Nanobody swaps at a hydrophobic site on an SCP2 domain

A surface rich in methionine, aliphatic and aromatic side chains poses an awkward chemical problem. There is plenty of nonpolar area to bury, but such contacts have little directionality, and only scattered polar groups are available to fix a partner's orientation. That is the character of this site on an SCP2 sterol-binding domain-containing protein from Deinococci, and the binder facing it is a nanobody.

The target sequence, which may be one domain of the protein: MTAKELLLRMPEALDATAAGATSAVVQYEISEPVHHVLAGGELQALEGRASEPDLTVTIADTDLVELFHGRLNPMTAFMSGRLKVGGDIALAQRLVGFFDQEAMTSWAPEAEAAEASA

The starting nanobody: EVQLVESGGGLVQTGDSLRLSCAASGSMFSYFDLAWFRQAPGKQRELVARVDTDGSTEYADFAKVRFTISRDTAKQTVYLQMSSLRPEDTAVYYCAVYFLGSYYWGQGTQVTVSS

All structures and binding outcomes here are computed predictions, with nothing measured. Numbering runs sequentially along each chain and follows no antibody scheme. Each trial applies one or more swaps to the best design so far, the reference, and they are carried forward only if the variant outranks it. The first reference is the starting nanobody, which has no reliably predicted position on the target.

In trial 1, G26A+Y31Q is predicted to improve binding. Both swaps lie in CDR1, and with them the nanobody takes up a defined pose. Yet A26 makes no persistent contact, and Q31 only grazes target I89, so direct contacts hardly explain the gain. Alanine restricts a backbone more than glycine does, and glutamine is slimmer than tyrosine, so the effect may come through loop shape. Neither swap can take the credit from this trial alone, and both enter the reference.

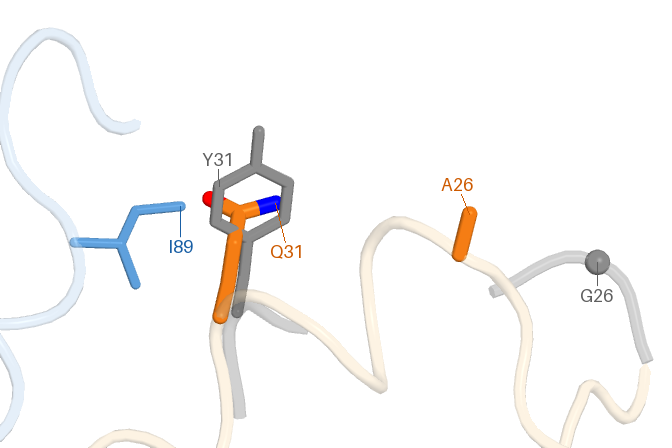
G26A+Y31Q near target I89, with old side chains in gray, new ones in orange and target residues in blue. Dashes in these pictures mark polar contacts in a single prediction; only those that persist from model to model count as bonds in the text.

In trial 2, variant L100W is predicted to be strongly affinity-lowering. Binder L100, in CDR3, rests against target P74, A92 and V96 and has a backbone hydrogen bond with target Q93. With tryptophan there is no longer a credible pose. The side chain is still hydrophobic, so the likely difficulty is fitting a broad, rigid indole into space that suits leucine.

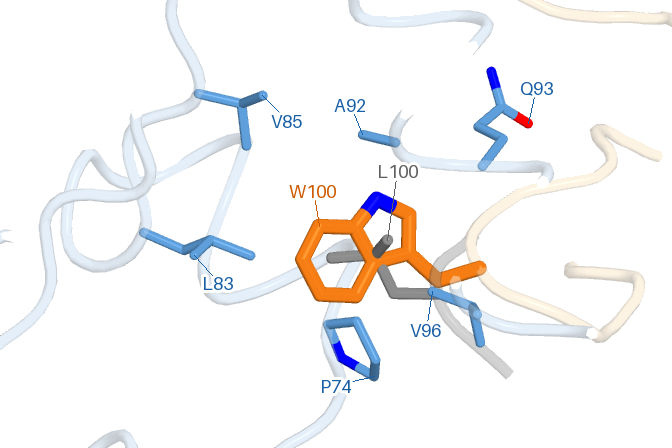
L100W among target P74, L83, V85, A92, Q93 and V96.

Trial 3 brings M28L+Y98E, and computed affinity for the target worsens sharply. In the reference, CDR1 residue M28 lies against target M75 and M79, while CDR3 residue Y98 has a backbone hydrogen bond with target Q93. The variant cannot be placed with confidence. Branched leucine may adapt less well to the target's methionines, or the new charge may be poorly accommodated in this version of the loop, but the two effects cannot be separated.

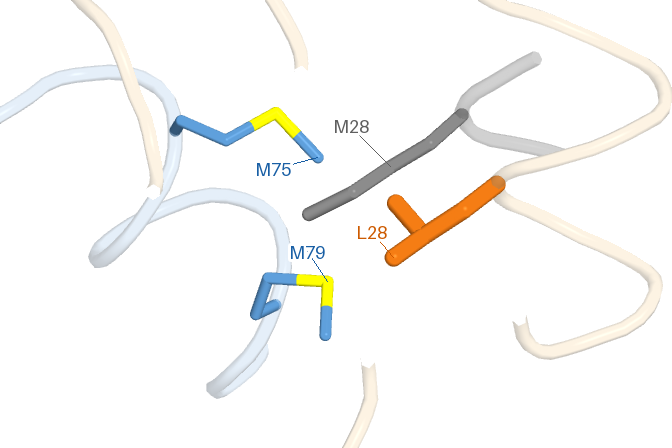
M28L beside target M75 and M79.

Trial 4, Q31Y, amounts to a predicted setback. Restoring the original tyrosine removes the light touch on target I89 and supplies no stable contact in its place. The neighbouring binder residue, F32, also loses its packing against I89. Since A26 is unchanged, this isolates a preference for glutamine over tyrosine at 31, perhaps because glutamine lets the adjacent ring seat properly. Q31 stays.

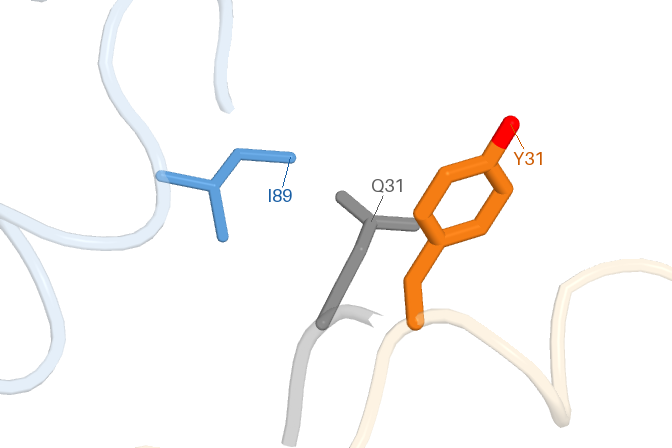
Q31Y with target I89.

With Y98V applied in trial 5, binding is expected to be much reduced. The defined pose disappears, although the tyrosine's only evident contact is the backbone hydrogen bond with target Q93. Valine branches right beside the main chain and could alter the local conformation of CDR3, but the contacts themselves do not account for so large a loss.

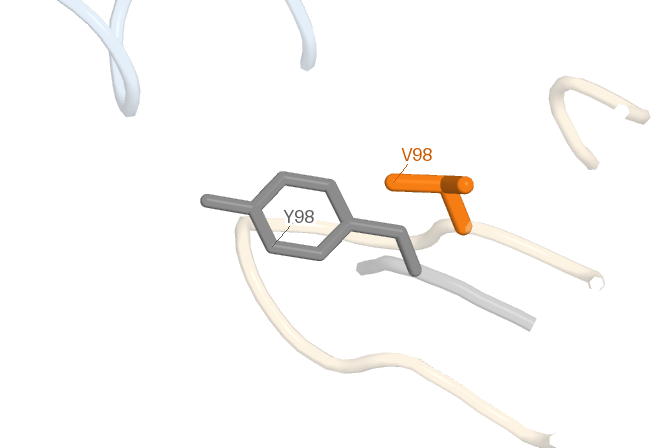
Y98V, with no target residue near enough to be drawn.

In trial 6, Y98F greatly weakens predicted binding. Phenylalanine keeps the ring and drops only the hydroxyl, yet no dependable complex emerges. An aromatic ring at 98 is therefore not sufficient in this reference. The hydroxyl might help through solvation or through the nanobody's own structure, though the link to target Q93 establishes neither.

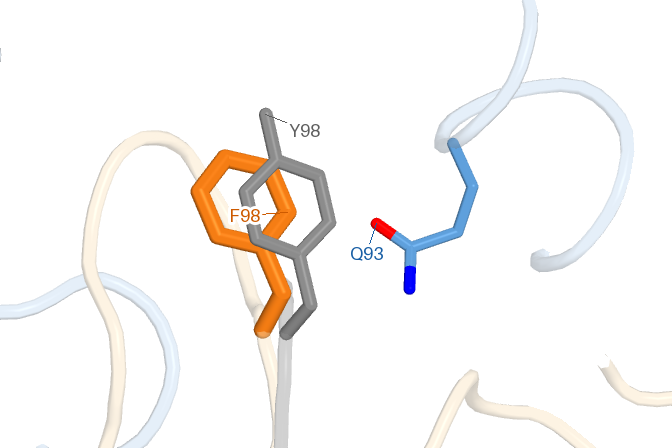
Y98F overlaid on the reference pose, next to target Q93.

In trial 7, variant Y98L is modelled as affinity-lowering. The loss is milder than with valine or phenylalanine, and leucine preserves both a defined pose and the backbone hydrogen bond with target Q93. Keeping that bond is evidently not the whole story. Side-chain size does not order these results either, so the influence of position 98 may be indirect. The reference retains tyrosine.

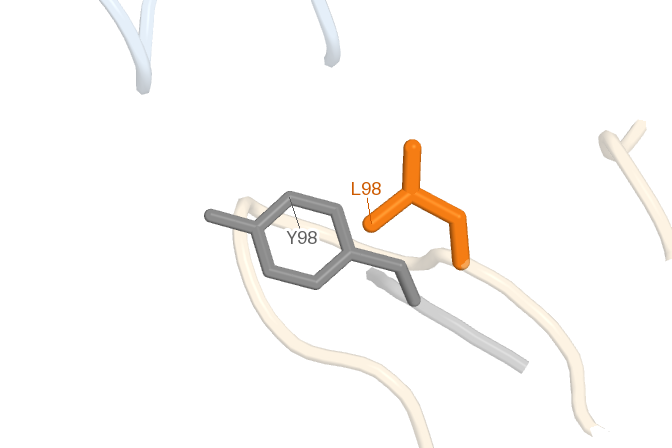
Y98L, with no target residue within drawing distance.

Trial 8 introduces F32S+F99H, and predicted affinity falls steeply. Binder F32, from CDR1, contacts target M75, F78 and I89, while binder F99, from CDR3, covers target P74, M75, F78, L83 and Q93. The rings thus converge on one largely nonpolar patch. Serine removes most of one side chain and histidine makes the other smaller and more polar, leaving no convincing pose. Lost hydrophobic burial is a reasonable explanation, though each swap's share is unknown.

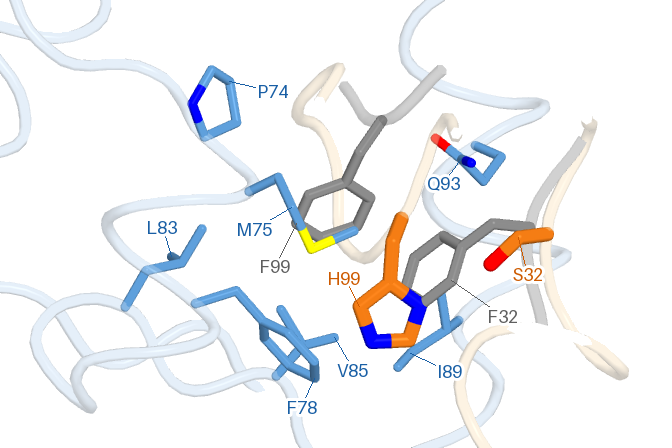
F32S+F99H overlaid on the reference pose, with target P74, M75, F78, L83, V85, I89 and Q93.

Trial 9, L100K, comes out as a large predicted setback. Lysine brings a charged amine to the place where leucine meets target P74, A92 and V96, none of which offers a countercharge, and the nanobody's placement becomes uncertain. Stripping water from that amine would probably be costly. Taken with the tryptophan result, this suggests that position 100 is sensitive to both polarity and shape.

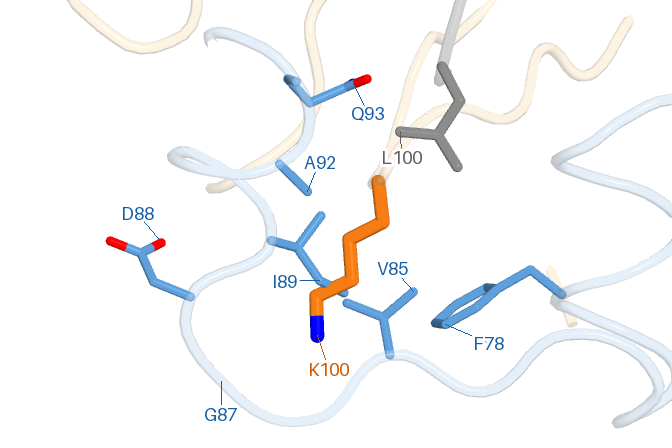
L100K overlaid on the reference pose, with target F78, V85, G87, D88, I89, A92 and Q93.

With Y104L applied in trial 10, binding is expected to drop substantially. Binder Y104, at the end of CDR3, lies against target M75 and M79, and the leucine variant finds no settled orientation. Methionine's polarizable sulfur and flexible chain pair well with aromatic faces. Leucine is hydrophobic but shorter and lacks a flat face, which may be why it cannot stand in.

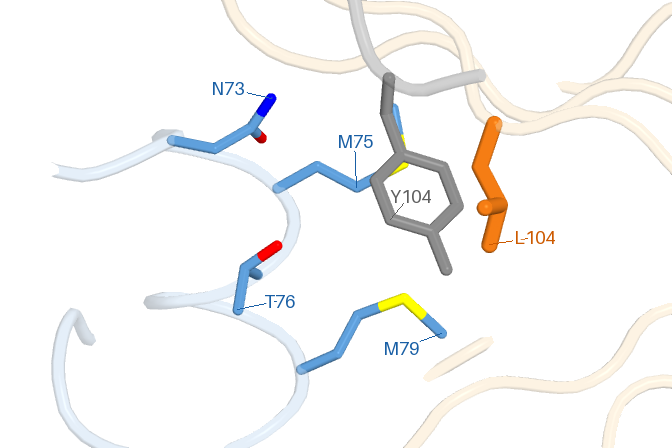
Y104L alongside target N73, M75, T76 and M79.

In trial 11, F99T severely weakens modelled binding. Threonine is small and partly polar, and presumably cannot span the surface that the ring covers across target P74, M75, F78, L83 and Q93. No trustworthy pose remains. Because binder F32 is untouched this time, the trial shows that replacing binder F99 alone can undo the predicted complex.

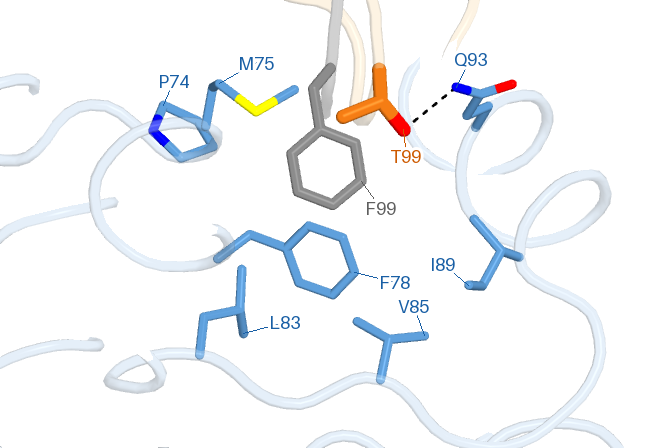
F99T amid target P74, M75, F78, L83, V85, I89 and Q93.

In trial 12, variant F32Y+Y103F is computed to be strongly affinity-lowering. One ring gains a hydroxyl and the other loses one, and the binding geometry is no longer well defined. At binder position 32, the added group may be unwelcome against target M75, F78 and I89. In CDR3, Y103 has a backbone hydrogen bond with target N73, which its replacement might disturb. Either swap, or both, could be responsible.

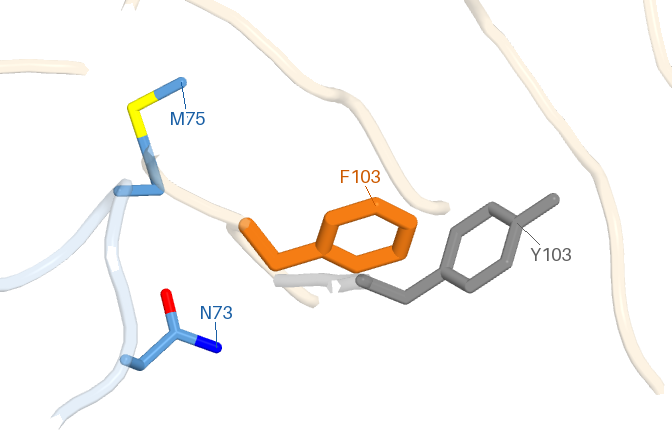
Y103F overlaid on the reference pose, near target N73 and M75.

Trial 13 makes the swap G101F, and predicted affinity improves. The CDR3 glycine only brushes target V96, whereas phenylalanine reaches target M10 and M104 and adds a backbone hydrogen bond with target Q101. The gain plausibly comes from laying a ring on methionines that glycine cannot reach.

The surrounding interface adjusts as well. Binder F32 and D33 now pack against target Q93, and D33 forms a backbone hydrogen bond with it. Binder M28 leaves target M75, while binder L100 gives up its bond to Q93 and its packing against V96. F101 joins A26 and Q31 in the reference.

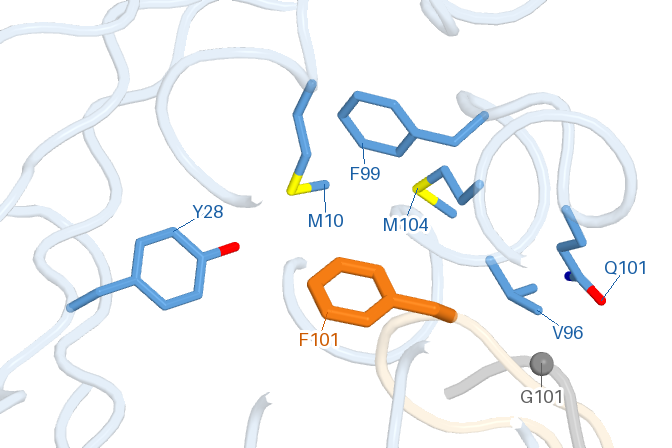
G101F with the target's M10, Y28, V96, F99, Q101 and M104.

For S102K, in trial 14, the prediction is a major setback. The CDR3 serine hydrogen-bonds to target N73 and sits against P74. Lysine instead contacts target F68 and H69 and hydrogen-bonds to T105, and the nanobody shifts. New contacts appear, including binder V2 with target N73 and binder M28 with target F78. However, binder F32 loses target I89, binder F99 loses target M75, and binder Y98 loses its bond to Q93. The long side chain seems to be accommodated at the expense of the central packing, so serine stays.

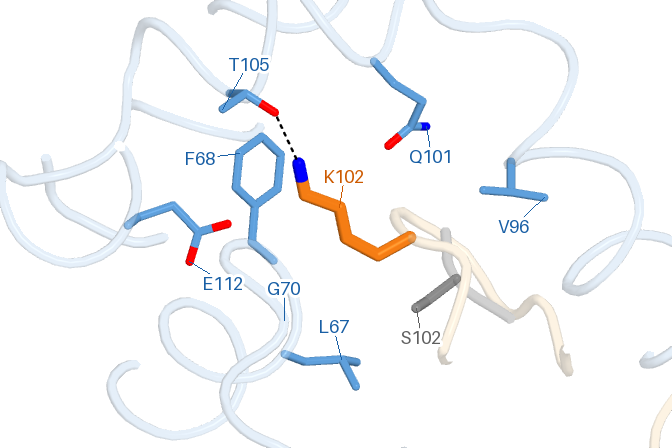
S102K with target L67, F68, G70, V96, Q101, T105 and E112.

With D33V+L100F applied in trial 15, binding is expected to be far weaker. In this reference, binder L100 nestles among target V57, P74, L83 and A92, and its main chain hydrogen-bonds to those of A92 and V96. Binder D33, in CDR1, packs against target Q93 and shares a backbone hydrogen bond with it. The variant has no reliable pose. A poorly fitting ring at 100 would agree with the tryptophan result, but valine at 33 may also contribute.

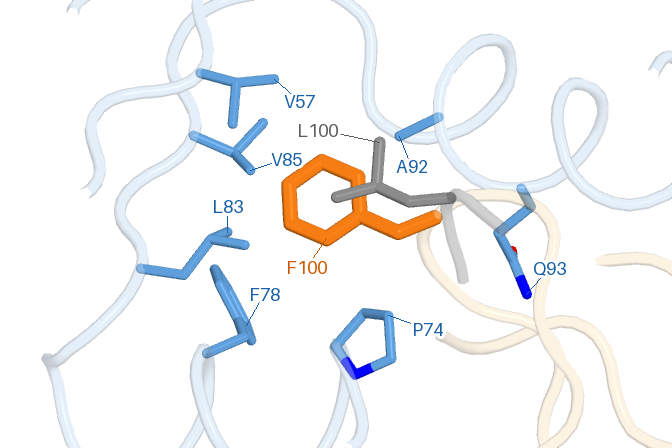
L100F overlaid on the reference pose, among target V57, P74, F78, L83, V85, A92 and Q93.

In trial 16, D33S+Y98E greatly improves predicted binding. Both positions keep their backbone hydrogen bonds with target Q93 while ceasing to pack against it, and E98 retains the tyrosine's contact with target V96. Binder M28 returns to target M75, whereas binder F101 and S102 lose their hydrogen bonds to target Q101 and N73, respectively.

These exchanges do not readily explain a large gain. Y98E was also part of the unfavorable pair in trial 3, where the binder carried L28, D33 and G101, so context may matter. One possibility is that removing the aspartate avoids placing two negative charges near the same target glutamine. Neither swap is isolated here, and both enter the reference.

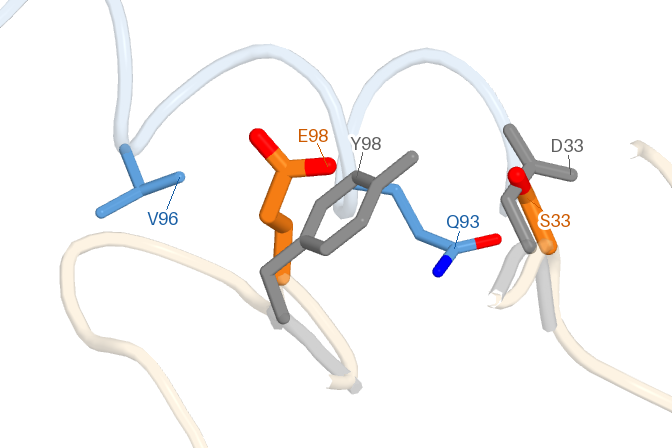
D33S+Y98E beside target Q93 and V96.

In trial 17, variant Y104R is predicted to be affinity-lowering. Arginine keeps the tyrosine's contact with target M75 and adds one with N73, and binder V2 also reaches M75, but the extra contacts bring no net benefit. As with leucine at this position, the likely reading is that an aromatic ring suits the methionine surface better. Y104 is retained.

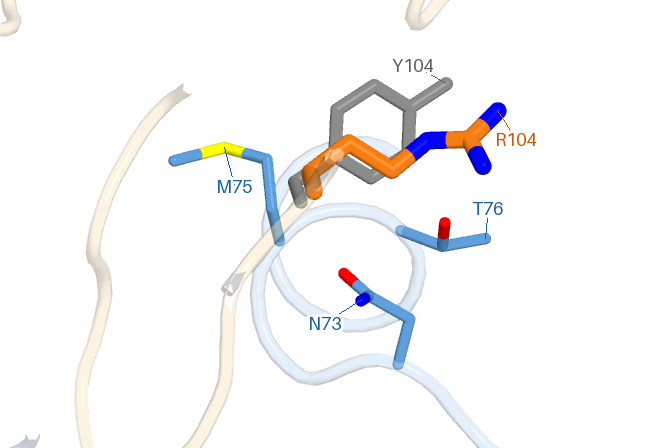
Y104R next to target N73, M75 and T76.

The best design overall comes from trial 16 and carries G26A+Y31Q+D33S+Y98E+G101F. Its predicted binding is far better than that of the start, and its interface is modelled with confidence.

Its sequence: EVQLVESGGGLVQTGDSLRLSCAASASMFSQFSLAWFRQAPGKQRELVARVDTDGSTEYADFAKVRFTISRDTAKQTVYLQMSSLRPEDTAVYYCAVEFLFSYYWGQGTQVTVSS

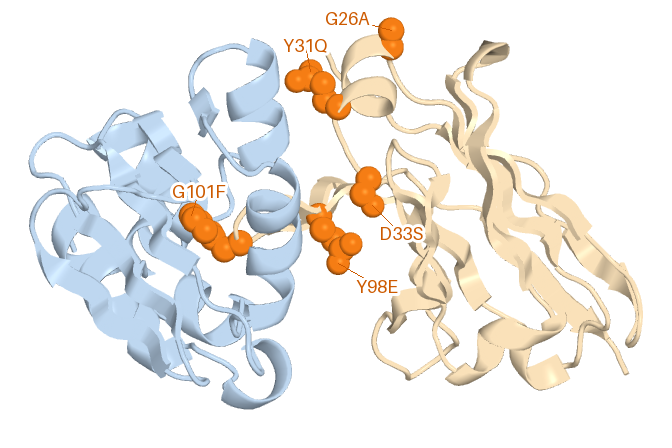
The whole final complex, with the target in pale blue, the binder in pale orange and side chains that differ from the start as orange spheres.

What the predictions favor against this target is a closely fitted hydrophobic stretch of CDR3, supported by CDR1. Binder F99 and F32 share the patch around target M75 and F78, binder L100 fits among target V57, P74, L83 and A92, and binder F101 extends to target M10. Binder Y104 and M28 add further cover for M75. That means aromatic rings at 99, 101 and 104, leucine at 100, and probably phenylalanine at 32, which is only ever changed alongside another swap.

Around this core, hydrogen bonds involving the backbone link binder positions 33 and 98 to target Q93, 100 to target A92 and V96, and 103 to target N73. The predictions prefer serine at 33 and glutamate at 98 as a pair, glutamine over tyrosine at 31, and serine over lysine at 102. They disfavor a large ring at 100, a small polar residue at 99, the nonpolar replacements tried at 98, and positive charge at 100, 102 or 104.